Student: A glutamate near the N terminus stands out at this site, its charge set among aromatic rings and an arginine from a nanobody. The target is the RNA polymerase-binding protein DksA from Desulfobacterales, possibly just one domain of it.

Its sequence is: MEEKDLEYFTQLLNTQLAELENRTKYTDIREMTQNNGLQDPLDIASSDMEKNMLLRIRERESRLISKIKQALELIAEGTYGTCEICGDDIPVKRLEARPVTTQCIECKTREELIERIRQNK

The starting nanobody is: EVQLVESGGGLVQAGGSLRLSCAASGRTFSKRAMGWFRQAPGKERTFVARINSRGSRTYYADSVKGRFTISRDNAKNTVYLQMNSLKPEDTAIYYCAAILIAVAGSLGYYWGQGTQVTVSS

How do they meet?

Tutor: Every structure and outcome here is computed, and none has been checked by experiment. Numbering runs sequentially along each chain, with no antibody scheme. Your glutamate is target E3, met by binder F47, R50 and Y109. The binder's CDR1 and CDR2 loops lie against target A76 to G78, where a helix ends, while CDR3 covers helical surface including target L6, T10 and I75. Each design is made from the best so far, the incumbent, and compared with it.

Student: What does G105N do in the binder's CDR3?

Tutor: Predicted binding is essentially unchanged. Glycine only grazes target T10, Q11 and N14, and asparagine does the same. Its amide could form hydrogen bonds but finds no steady partner, so the starting design remains the incumbent.

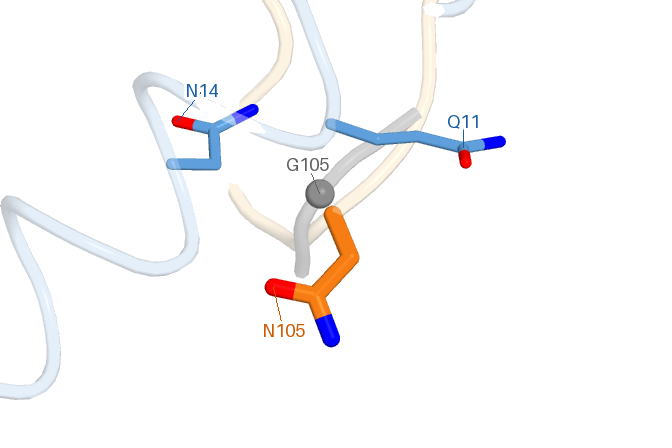
G105N beside target Q11 and N14, with the old side chain gray, the new one orange and target residues blue. The close-ups each come from a single predicted structure, whose polar contacts are dashed; a bond that most other predictions lack is treated as absent in the text.

Student: What about A33F/G105H?

Tutor: That pair reduces predicted binding and is dropped. Binder A33 in CDR1 has a backbone hydrogen bond to target A76, whereas the variant cannot be placed reliably. A phenyl ring may be too bulky where the backbones approach so closely, though the histidine could also contribute.

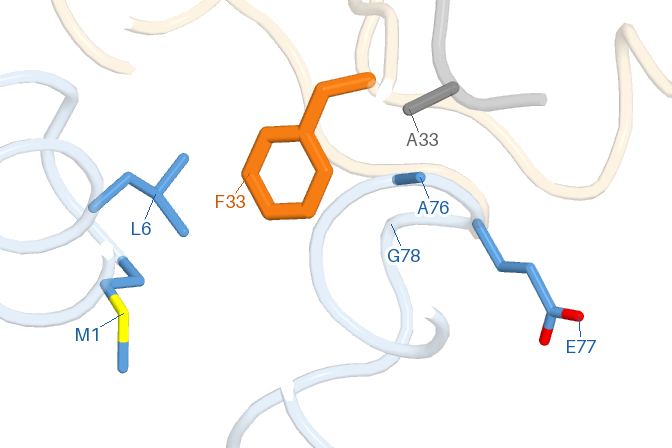
A33F with target M1, L6, A76, E77 and G78.

Student: And I101V, in CDR3?

Tutor: Predicted binding improves, making this the incumbent. Isoleucine rests against target I75, while valine meets L72, I75 and A76. Both are branched and hydrophobic, but the shorter side chain seems to settle more fully into this nonpolar patch.

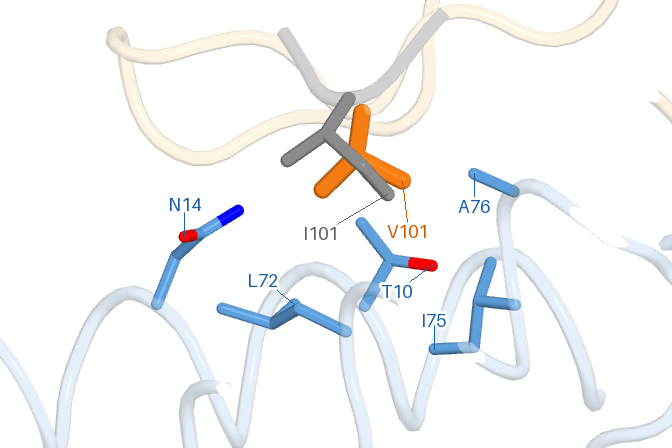
I101V among target T10, N14, L72, I75 and A76.

Student: How does Y109F fare?

Tutor: It reduces predicted binding, so tyrosine stays. Binder Y109 in CDR3 hydrogen-bonds to target E3, and with phenylalanine no dependable arrangement emerges. The swap removes only the hydroxyl, which suggests that this group's bond to the glutamate matters.

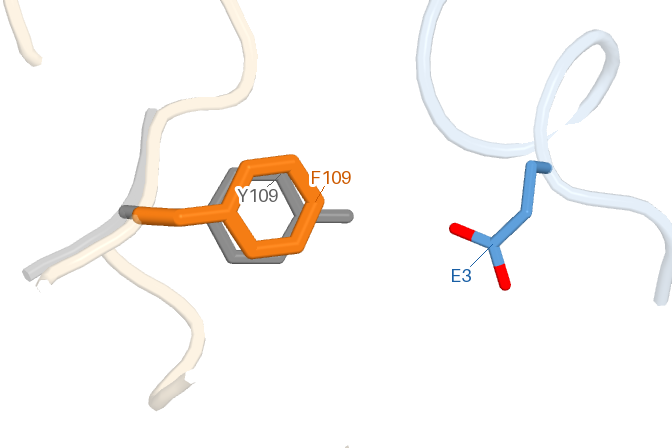
Y109F next to target E3.

Student: What happens with S53P/I99P?

Tutor: Predicted binding is greatly reduced, and neither swap is kept. Binder S53 in CDR2 hydrogen-bonds to the backbone of target E77, while I99 in CDR3 brushes target L6, I75 and A76. The variant's placement is uncertain. Proline lacks a backbone NH and restricts loop shape, so either swap could be responsible.

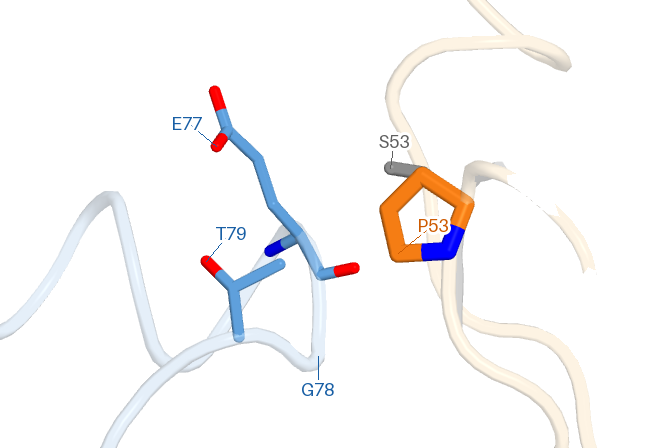
S53P, laid onto the earlier design's pose, near target E77, G78 and T79.

Student: And S106L?

Tutor: It brings a large reduction in predicted binding, and serine is retained. This CDR3 residue only skims target T10 and N14, and the leucine design has no trustworthy pose. Those light contacts don't explain the loss, though a larger side chain might crowd the loop or alter its shape.

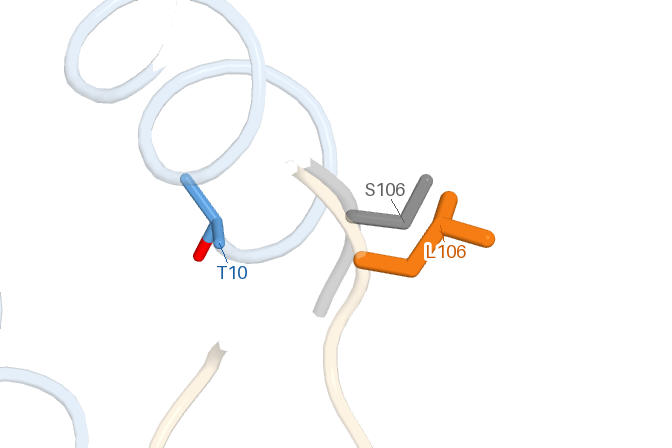
S106L close to target T10.

Student: What does N52S do in CDR2?

Tutor: It improves predicted binding and joins the incumbent. Serine lies against target G78 just as asparagine does. Elsewhere, binder R50 loses its packing with target L6, and binder S53 loses a hydrogen bond to the E77 backbone. The contacts therefore don't account for the gain; perhaps a smaller residue simply fits this turn more easily.

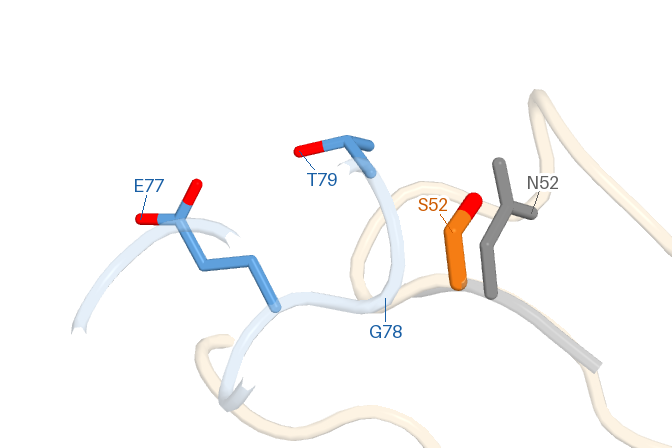
N52S alongside target E77, G78 and T79.

Student: How about S53N/A104H?

Tutor: Predicted binding is improved, and both swaps carry forward. Binder N53 keeps serine's backbone bond and packing with target E77. In CDR3, A104 has no lasting contact, but histidine lies against target L17 and A18, hydrogen-bonds to E21, and bonds to N14 through its backbone. Binder R50 also regains target L6. A polar ring suits a nonpolar patch edged by an acid, so histidine is a plausible contributor, although this design doesn't separate the swaps.

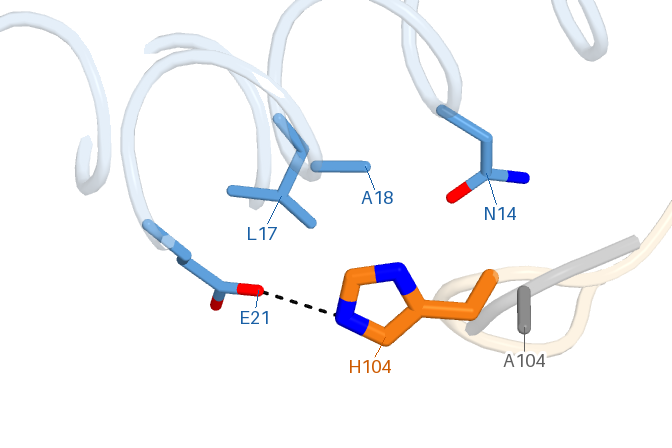
A104H facing target N14, L17, A18 and E21.

Student: What comes of Y59V?

Tutor: There is little change in predicted binding, and the incumbent stands. The CDR2 tyrosine rests on target M1 and E2, whereas valine hardly reaches M1. That packing appears to be dispensable.

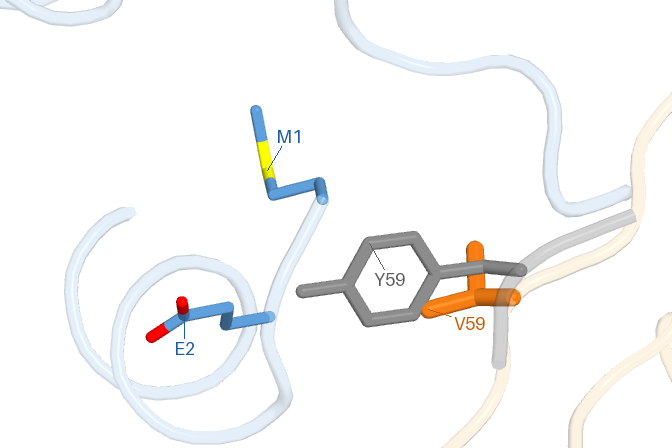
Y59V near target M1 and E2.

Student: And the combination K31R/A33G/L100R/L107F?

Tutor: Together they improve predicted binding and become the incumbent. In CDR1, K31 only brushes target A76 and E77, while arginine forms a salt bridge with E73. Binder G33 keeps the backbone bond to target A76 and adds one to E77, perhaps because glycine allows a closer approach. In CDR3, F107 retains leucine's contacts with target L6, E7 and T10, and its larger ring also reaches I75. Neither leucine nor arginine at binder position 100 holds a steady contact. No single swap can take the credit.

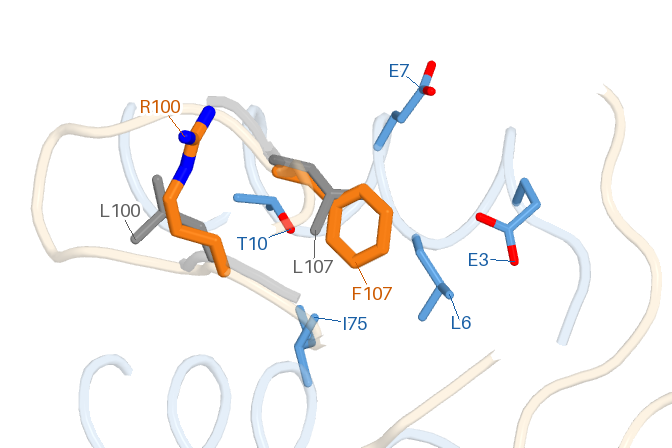
L107F and L100R with target E3, L6, E7, T10 and I75.

Student: What does H104Y do?

Tutor: Predicted binding stays about level, so histidine remains. Tyrosine reproduces the backbone bond to target N14, the packing against L17 and A18, and the hydrogen bond to E21, although binder R57 loses its packing with target T82. Either polar ring seems able to serve here.

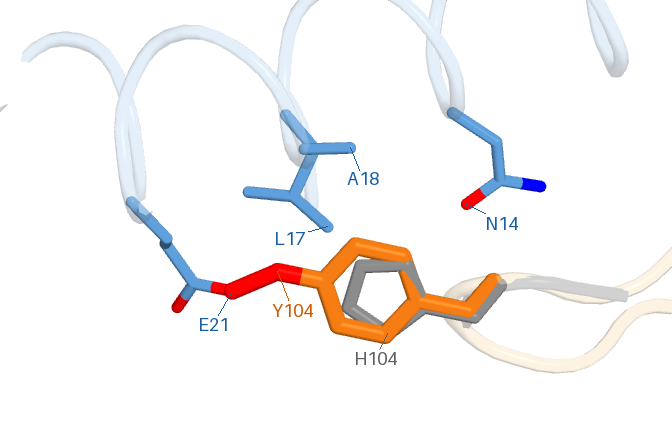
H104Y beside target N14, L17, A18 and E21.

Student: How does R31K/N53S/R100S/F107L compare?

Tutor: Predicted binding is sharply reduced, and the incumbent holds. Binder K31 loses the salt bridge to target E73 despite keeping a positive charge, and L107 no longer reaches target I75. Binder position 53 keeps its contacts with target E77, and position 100 still has no steady partner. This points toward the reach of arginine at 31 and phenylalanine at 107, but effects of the other swaps can't be excluded.

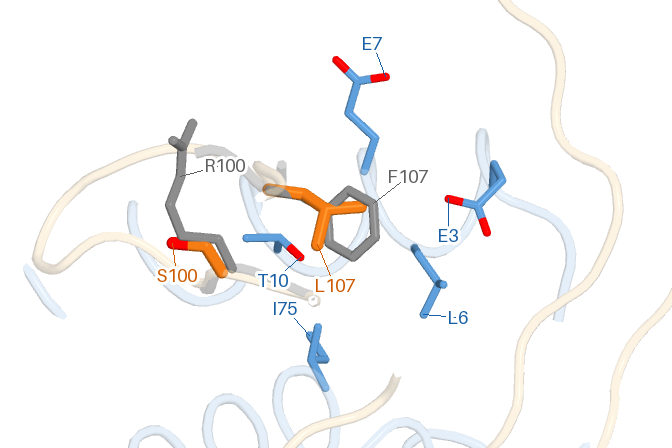
F107L and R100S with target E3, L6, E7, T10 and I75.

Student: What about Y59F?

Tutor: It leaves predicted binding much the same and isn't adopted. In this incumbent, binder Y59 only grazes target M1, G78 and T82, and phenylalanine grazes M1 and G78. As with valine, the result suggests a tolerant position at the rim.

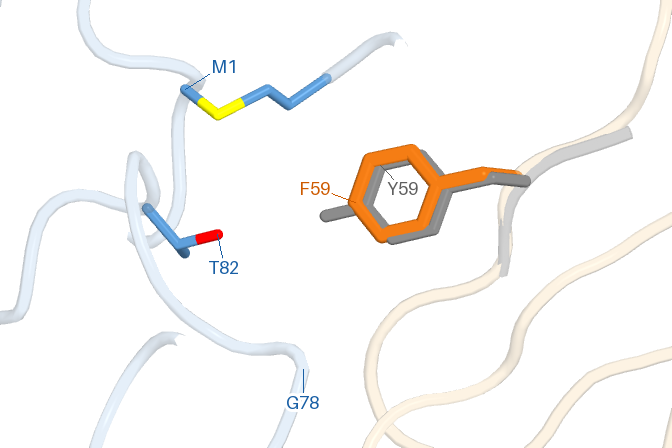
Y59F near target M1, G78 and T82.

Student: And G33P?

Tutor: This swap strongly reduces predicted binding, so glycine stays. Binder G33 pairs its backbone with target A76 and E77, while the proline design finds no convincing placement. Proline's ring removes the NH donor and adds bulk and rigidity, which probably disrupts a pairing that alanine and glycine both allow.

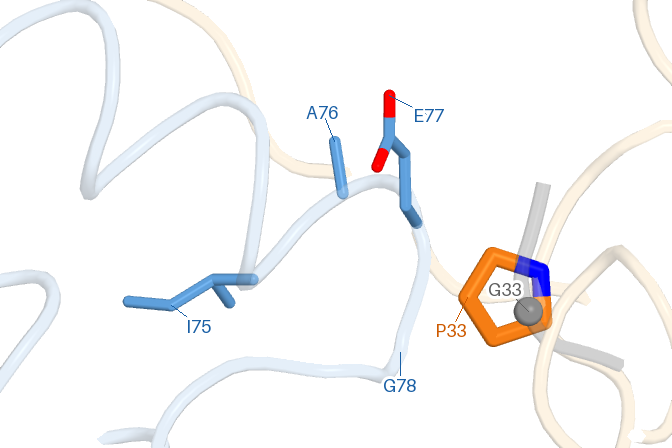
G33P with target I75, A76, E77 and G78.

Student: What happens with Y109L?

Tutor: Predicted binding is reduced by a wide margin, and tyrosine is kept. Leucine's side chain cannot make the hydrogen bond to target E3, and the variant's pose is unresolved. Phenylalanine also lacks the hydroxyl. The larger loss here may mean the ring helps too, though the two swaps start from different incumbents.

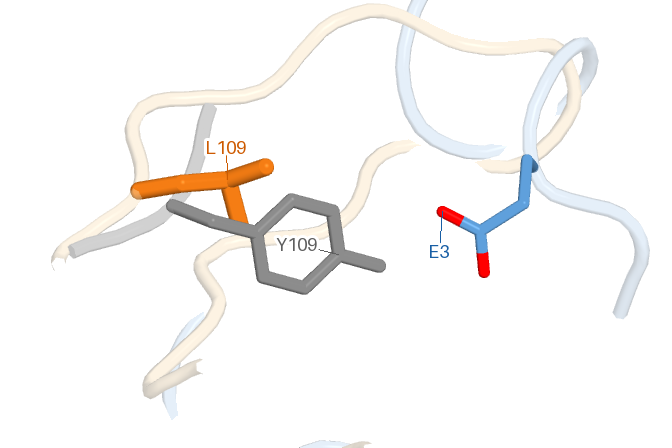
Y109L, laid onto the earlier design's pose, beside target E3.

Student: Which design is best overall?

Tutor: The one carrying K31R/A33G/N52S/S53N/L100R/I101V/A104H/L107F. Its predicted binding is greatly improved over the start, and its interface is modelled with confidence.

Its sequence is: EVQLVESGGGLVQAGGSLRLSCAASGRTFSRRGMGWFRQAPGKERTFVARISNRGSRTYYADSVKGRFTISRDNAKNTVYLQMNSLKPEDTAIYYCAAIRVAVHGSFGYYWGQGTQVTVSS

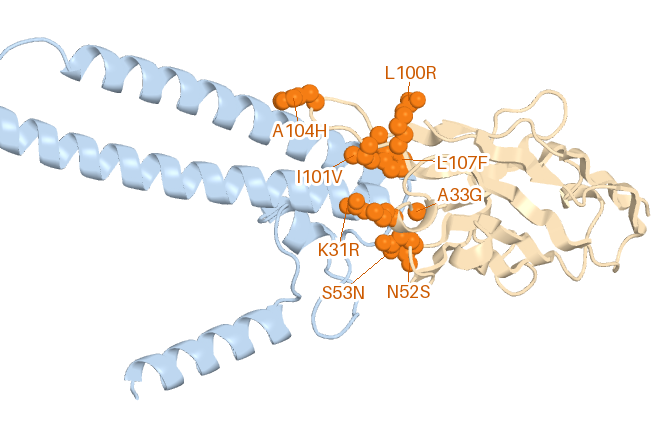
The whole final complex, with the target pale blue, the binder pale orange and side chains that differ from the start as orange spheres.

Student: So what does this target want from a binder?

Tutor: The predictions favor close backbone pairing with target A76 and E77, supplied by binder G33 and N53, with a small serine at 52 against target G78. On the helical surface, they favor hydrophobic side chains sized to fit: valine at binder 101 against target L72, I75 and A76, and phenylalanine at 107 spanning target L6, T10 and I75.

They also favor partners for the surrounding acids. Binder R50 and Y109 engage target E3, with F47 packed alongside. Binder R31 pairs with target E73, and R57 with target D89. Histidine or tyrosine at binder 104 reaches target E21, while the nearby CDR3 backbone bonds to target N14. The choices of R31, G33, N53, H104 and F107 come from combined swaps, and the roles of F47, R50 and R57 rest on modelled contacts alone.

Binder position 59 tolerates valine or phenylalanine. The predictions argue against losing the hydroxyl at 109, placing leucine at 106 or putting proline at 33. With less certainty about the individual swaps, they also disfavor a bulky ring at 33 and prolines at 53 and 99.